The target is a cytochrome c, a heme-carrying electron transfer protein, from a Methylothermaceae bacterium. The site in question consists mostly of loops rich in proline and glycine, bordered by short helical stretches.

Target sequence: MNSNFLLLSACLLMASTLQASPLDQGDTARGESLYQTYCAACHGPDGRGLVPGTPDLTRRWKRSPPDWEQVFESVRDGFQSPGSPLAMPPRGGSDLSDSELWDILAYMKQRFASSTP

Starting binder, a 94-residue helical miniprotein: NDDDEEEDRQARRRIRLFFASQVRWFLRHHADDDEAFERFIEALEEAREDWIDYYDEELAGPDDEERRRRMKRFIRRALRRYIRRLRRERRRLQ

Structure prediction before any mutation:
Amino acid sequence: MNSNFLLLSACLLMASTLQASPLDQGDTARGESLYQTYCAACHGPDGRGLVPGTPDLTRRWKRSPPDWEQVFESVRDGFQSPGSPLAMPPRGGSDLSDSELWDILAYMKQRFASSTP
Amino acid sequence: NDDDEEEDRQARRRIRLFFASQVRWFLRHHADDDEAFERFIEALEEAREDWIDYYDEELAGPDDEERRRRMKRFIRRALRRYIRRLRRERRRLQ
């Protein structure tokens, strides 16, 4: 009985880990701190955009949730929309790790993209 | 007080990070593009005004007047410094 429960628990943990994205495992409290430090100068403390060409993420992402893997790649590598005079710099201009970027994205999803029906 | 000074120091660090990262990206991807350069300068000037407006609101209290003046002065000087560096580096790459 205990061995069967331990095996089932191990399989469920491994399956959860294999199925769970880095986003689902992100630390939103650390993500909030990192967002305010590295991202808020452009995106605003409330995600509504502070500088030219920066969209209101709270409206965009509530209406149409993004592909979070693509958001991660854009933040990691940097991105500049055609016609935009400013860029989203790689890692917000920081040397943050990929794990820290996922914490930021977990925070941003919770704060700017979540709509409970 | 000491919490205000630390907060202002962090704000200045964030603004320097913005300018440094934008200039680095521009030089890497658009250094030879004169039209992009003019639009980039205009966008940086607009960002300067947006931050000045932001701090006019965030530091609007009567006890915040000196902090507000110092932050606005910092933003203006930082933009001038980074534009000067951008022009210098752009010439070296061309």
């Amino acid at each position: 009985m205990n061995s069967n429960f331990l095996l089932l628990s191990a399989c469920l943990l491994m399956a959860s880990t294999l199925q769970a994205s880095p986003l689902d495992q992100g630390d939103t409290a650390r993500g909030e701190s990192l967002y305010q430090t590295y991202c808020a100068a452009c995106h605003g403390p409330d995600g509504r955009g502070l500088v030219p060409g920066t969209p209101d993420l709270t409206r965009r992402w509530k209406r149409s949730p993004p592909d979070w893997e693509q958001v991660f790649e854009s933040v990691r590598d940097g991105f500049q929309s055609p016609g935009s005079p400013l860029a989203m710099p790689p890692r917000g201009g920081s040397d943050l790790s990929d794990s820290e970027l996922w914490d930021i994205l977990a925070y941003m999803k919770q704060r700017f993209a979540s709509s409970t029906p | 007080n000491d919490d205000d000074e630390e907060e202002d120091r962090q704000a200045r660090r964030r603004i320097r990070l913005f300018f440094a990262s934008q200039v680095r990206w521009f030089l890497r991807h658009h250094a030879d593009d004169d039209e992009a350069f003019e639009r980039f300068i205009e966008a940086l000037e607009e960002a300067r005004e947006d931050w000045i407006d932001y701090y006019d609101e965030e530091l609007a209290g009567p006890d915040d007047e000196e902090r507000r003046r110092r932050m606005k002065r910092f933003i203006r000087r930082a933009l001038r410094r980074y534009i000067r560096r951008l022009r210098r580096e752009r010439r070296r790459l061309q």

The binder's first helix runs from target T37 and Y38 to the loop spanning F79 to P90, while its second faces target P45, L50 to P52, P85 and L86. All structures and outcomes here are computed rather than measured, with each ranking reflecting how a structure prediction rates the interface. Mutations always refer to the binder, and each candidate is compared with the working design, the best so far.

The first candidate combines L17N and F18H, and it ranks far lower. In the working design, L17 rests against target Y38 and G93, and F18 against target C42, V51 and L86. Making both more polar plausibly weakens this nonpolar patch, but the candidate has no reliable pose to inspect.

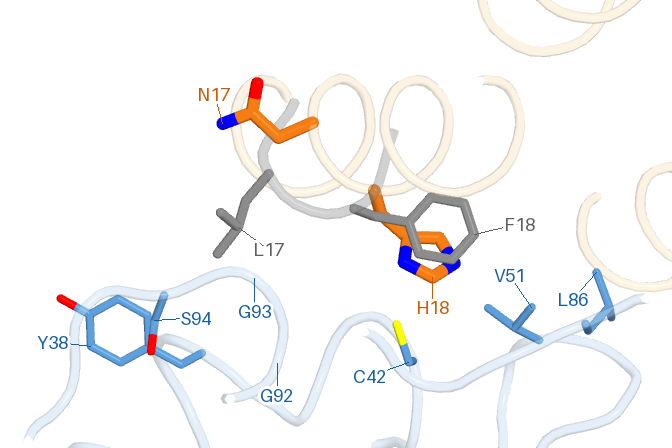
L17N and F18H near target Y38, C42, V51 and L86, with old side chains in gray, new ones in orange and target residues in blue. Here and below, any dashes link polar atoms that lie close in one sampled model; the text counts only contacts that most of the models share.

S21V also ranks far lower. Serine sits against target P89, and valine keeps that contact while reaching target G93. Added contact need not help: a branched side chain may be too bulky this close to the target's backbone.

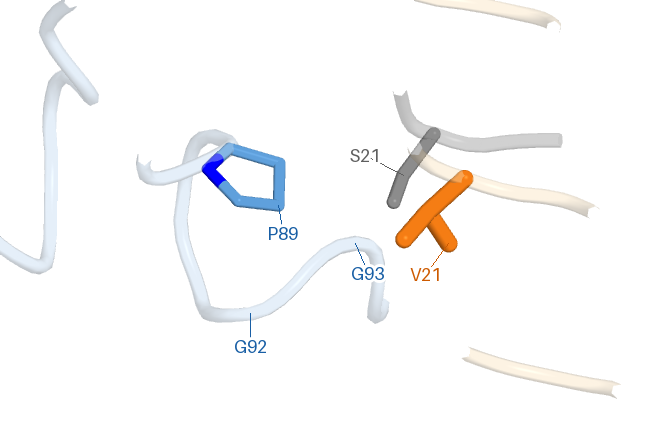
S21V beside target P89, G92 and G93.

With D50A, the candidate ranks higher and becomes the working design. The aspartate only grazes target L50, V51 and P52, and alanine still just brushes L50 and P52. The likely benefit is the removal of a charge from a nonpolar surface, helped perhaps by alanine's preference for helices.

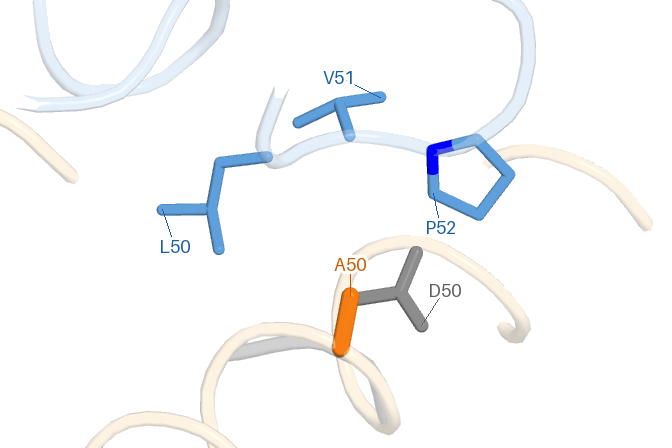
D50A facing target L50, V51 and P52.

Together, W25I, A47Y and A50I rank far lower, and the model cannot place the binder with confidence. W25 spreads over target G78, F79, Q80, A87 and P90 and hydrogen bonds to Q80, a role isoleucine is too small and too nonpolar to fill. The enlarged residues at 47 and 50 could also crowd target L50 to P52, so the cause remains open.

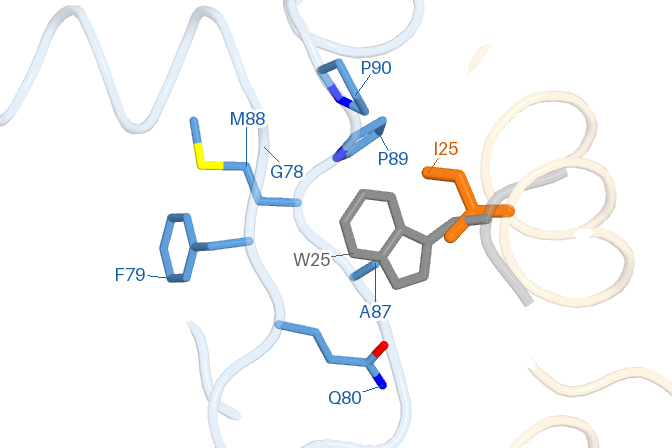
W25I amid target G78, F79, Q80, A87 and P90.

Q22M on its own ranks far lower. Glutamine lies against target L86 and hydrogen bonds to the backbone of target A87. Methionine touches L86, A87 and P89 but forms no such bond, suggesting that this polar link matters more than extra nonpolar contact.

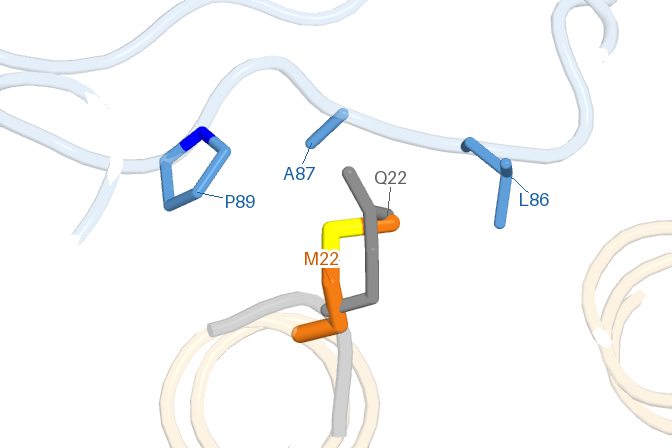
Q22M next to target L86, A87 and P89.

A candidate carrying L17W, F40W and Y54I ranks far lower. W17 loses leucine's hold on target Y38 and G93, and I54 only skims target L50, where tyrosine covered both P45 and L50. W40 stays on target L86. Contacts elsewhere come and go, including the loss of binder F18's contact with target V51, so the fit appears broadly disturbed.

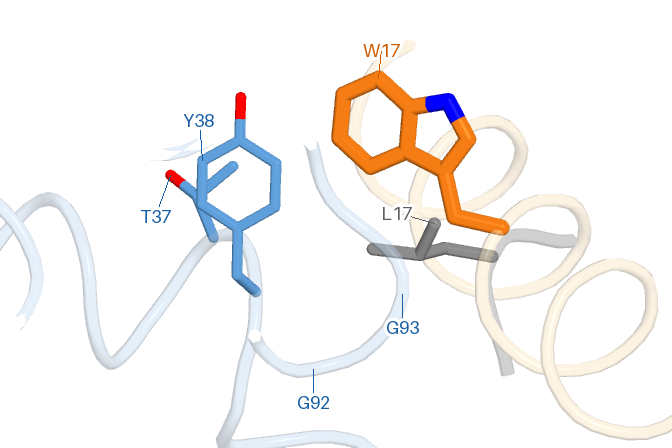
L17W near target T37, Y38 and G93.

F40K ranks far lower too. Phenylalanine presses against target L86, whereas lysine makes only glancing contact with target P85, L86 and A87. A flexible, charged chain is probably poor cover for that leucine, and a new contact between binder W25 and target P89 does not compensate.

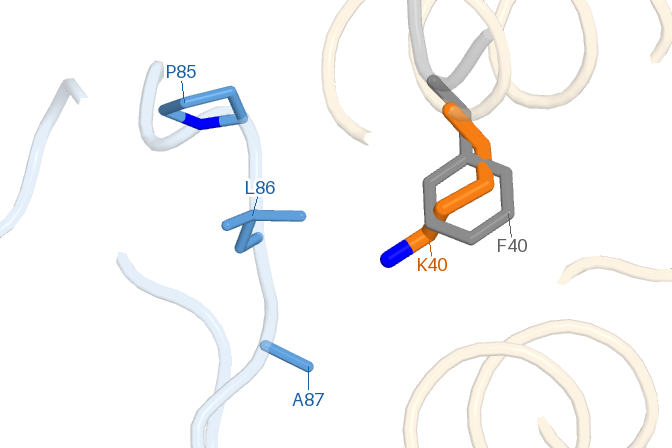
F40K opposite target P85, L86 and A87.

R39A leaves the ranking about level and is not kept. Arginine and alanine both scarcely reach target P85, as expected of a peripheral position. Binder E46 loses its contact with target P52 at no evident net cost.

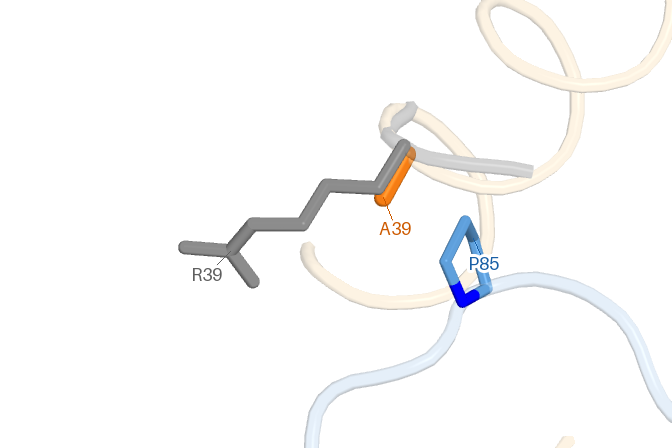
R39A beside target P85.

The combination of F18W, Q22I and W51V ranks far lower and yields no trustworthy pose. It enlarges the ring that fits against target C42 and V51, and removes the side chains that hydrogen bond to the backbone of target A87 and A41, respectively. Any of these could be responsible.

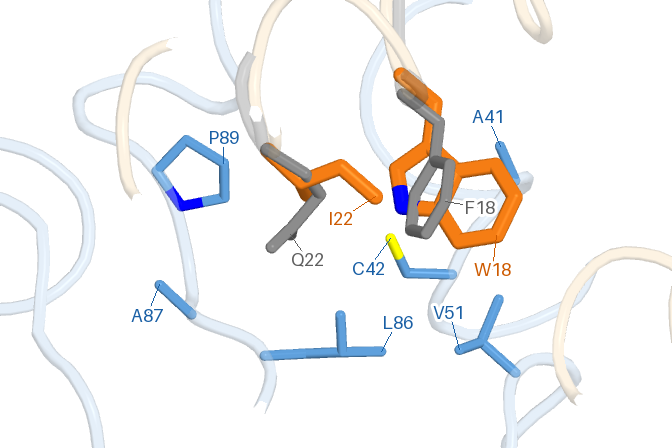
F18W and Q22I, laid onto the earlier design's pose, near target C42, V51, L86 and A87.

Pairing S21A with E65A makes little difference to the ranking, so the working design stands. Alanine meets target P89 just as serine does, and position 65, on the third helix, has no lasting contact with the target. Read alongside S21V, this suggests that position 21 needs smallness more than a hydroxyl group.

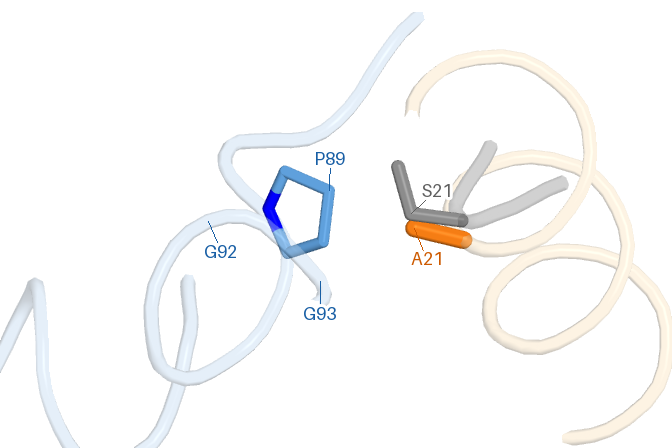
S21A against target P89, with G92 and G93 nearby.

R39A returns with E46D and I83L, and this candidate ranks higher, so all three are carried forward. A39 still grazes target P85, the shorter D46 still meets target P52, and position 83 stays away from the target. The contacts do not explain the gain. Since R39A alone is neutral, the other mutations or the combination presumably account for it.

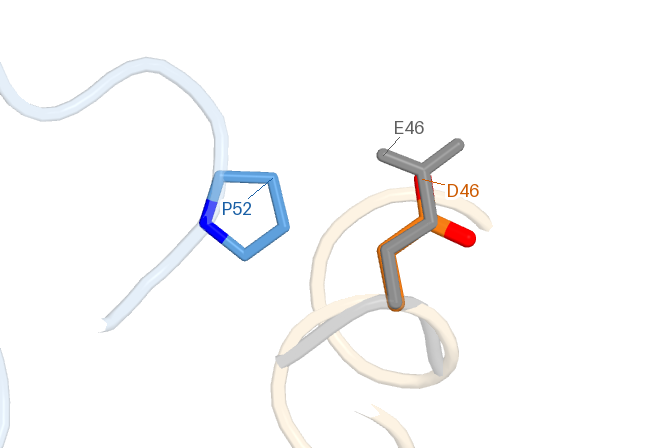
E46D beside target P52.

R24A ranks about the same and is set aside. Arginine's faint contact with target G93 disappears, and it seems to have contributed little.

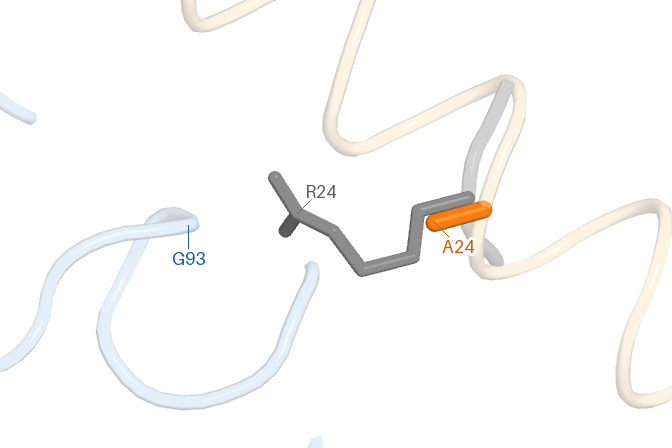
R24A near target G93.

When R14V joins F40Y, the candidate ranks far lower. Position 14 trades target T37 for Y38, and Y40 reaches target P85 as well as L86. Binder L44 gains contact with L86, while binder F18 loses target V51. The shortened side chain or the added hydroxyl may shift how the helices sit.

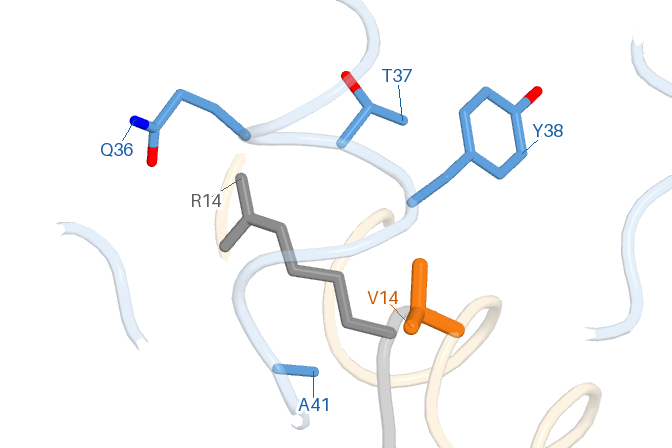
R14V near target Q36, T37, Y38 and A41.

R24K, A43V and D46N together rank far lower. K24 no longer touches the target, V43 remains on target P85 and L86, and N46 remains on target P52. Around them, binder Q22 and F40 lose their packing against L86, while binder F18 gains it and binder A39 settles on P85. The bulkier valine may be rearranging this corner, though it is not tested alone.

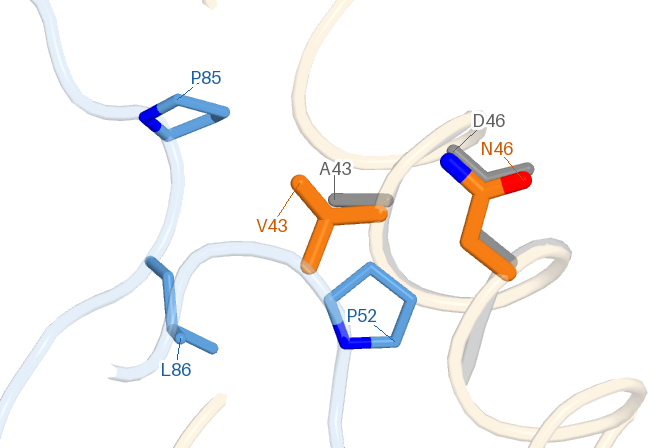
A43V and D46N facing target P52, P85 and L86.

The set R14A, F18Y and F40M ranks far lower. Y18 preserves the contacts with target C42 and V51, but A14 retains only a light touch on target T37 and A41, and M40 leaves target L86 to brush P85. Uncovering L86 echoes F40K and may be part of the cost.

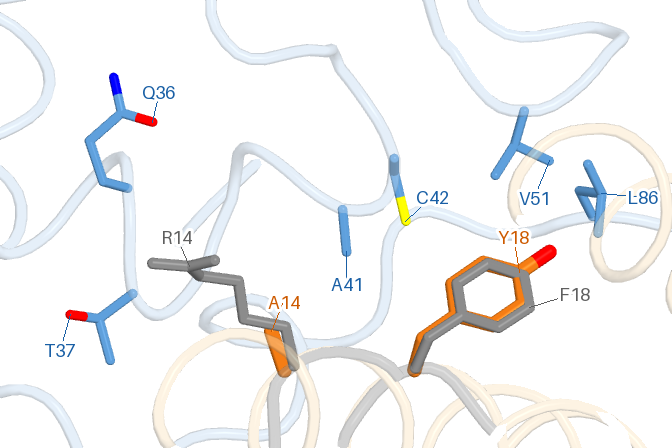
R14A and F18Y near target T37, A41, C42 and V51.

L17Q with A39G ranks lower. Glutamine hardly reaches target Y38 and loses target G93, both of which leucine covered. Glycine changes little at target P85 but could loosen the second helix, so either mutation may contribute.

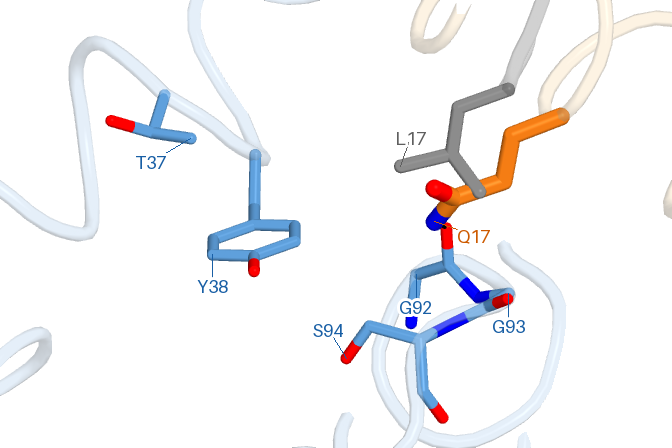
L17Q beside target T37, Y38 and G93.

Combining L17R and W51H gives a candidate that ranks higher and becomes the working design. R17 keeps the contacts with target Y38 and G93 and adds a hydrogen bond to the backbone of target T37. Arginine's long stem can pack much as leucine does while its tip donates a bond. H51 gives up tryptophan's packing on target A41 and V51, yet keeps the bond to A41's backbone and the contact with target L50, which binder A50 now also packs against. The new bond is an appealing explanation, but neither mutation is tested separately.

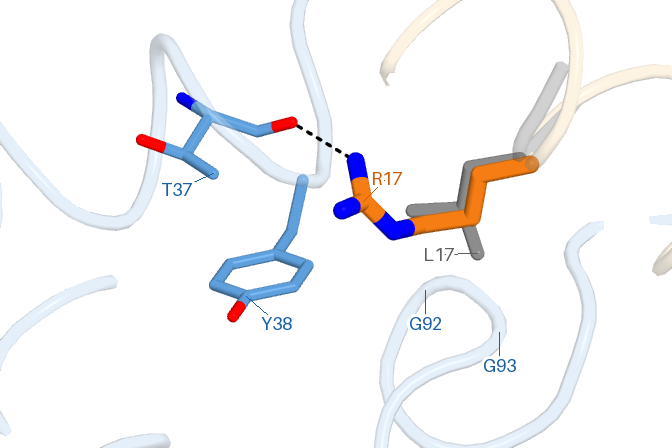
L17R alongside target T37, Y38 and G93.

D46N with A50G ranks lower. N46 sits closer to target P52 than the aspartate, which by now only grazes it, but G50 largely loses alanine's contact with target L50 and P52. Losing that methyl group, along with some helix stability, is a plausible cause, although D46N may share in it.

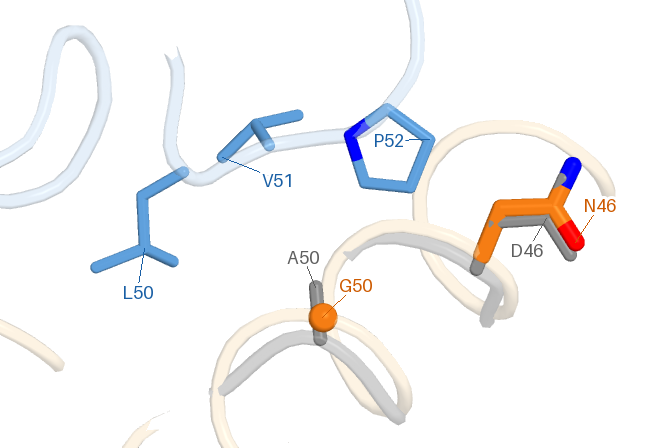
D46N and A50G facing target L50, V51 and P52.

The best design overall carries L17R, R39A, E46D, D50A, W51H and I83L. It ranks far higher than the start, and its interface is predicted with confidence.

Final sequence: NDDDEEEDRQARRRIRRFFASQVRWFLRHHADDDEAFEAFIEALEDAREAHIDYYDEELAGPDDEERRRRMKRFIRRALRRYLRRLRRERRRLQ

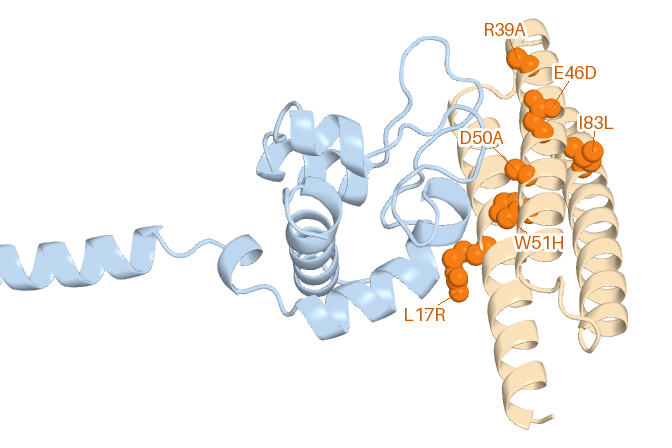
The whole final complex, with the target in pale blue, the binder in pale orange and side chains that differ from the start as orange spheres.

For this target, the predictions favor nonpolar cover for its leucines, valine and prolines, combined with hydrogen bonds to its exposed backbone. The clearest preferences come from single mutations: glutamine at binder position 22 to bond with target A87, phenylalanine at 40 over target L86, a small residue at 21 against target P89, and alanine rather than aspartate at 50 beside target L50 and P52.

Other preferences rest on combined mutations and modelled contacts. The favored design has arginine at 17 and histidine at 51, bonding to the backbone of target T37 and A41. It retains binder R14 on target T37, F18 on target C42 and V51, W25 across the loop around target Q80, and Y54 on target P45 and L50. Binder H30 also bonds to Q80, and small alanines remain at 43 and 47. Positions 24 and 39 appear to accept alanine.

The predictions argue against extra bulk at 21, charge at 40 or 50, and exchanging the hydrogen bond at 22 for more nonpolar contact. More tentatively, they discourage enlarging 43 or 47, replacing the aromatic residues at 18, 25 and 54, and putting glycine in the second helix.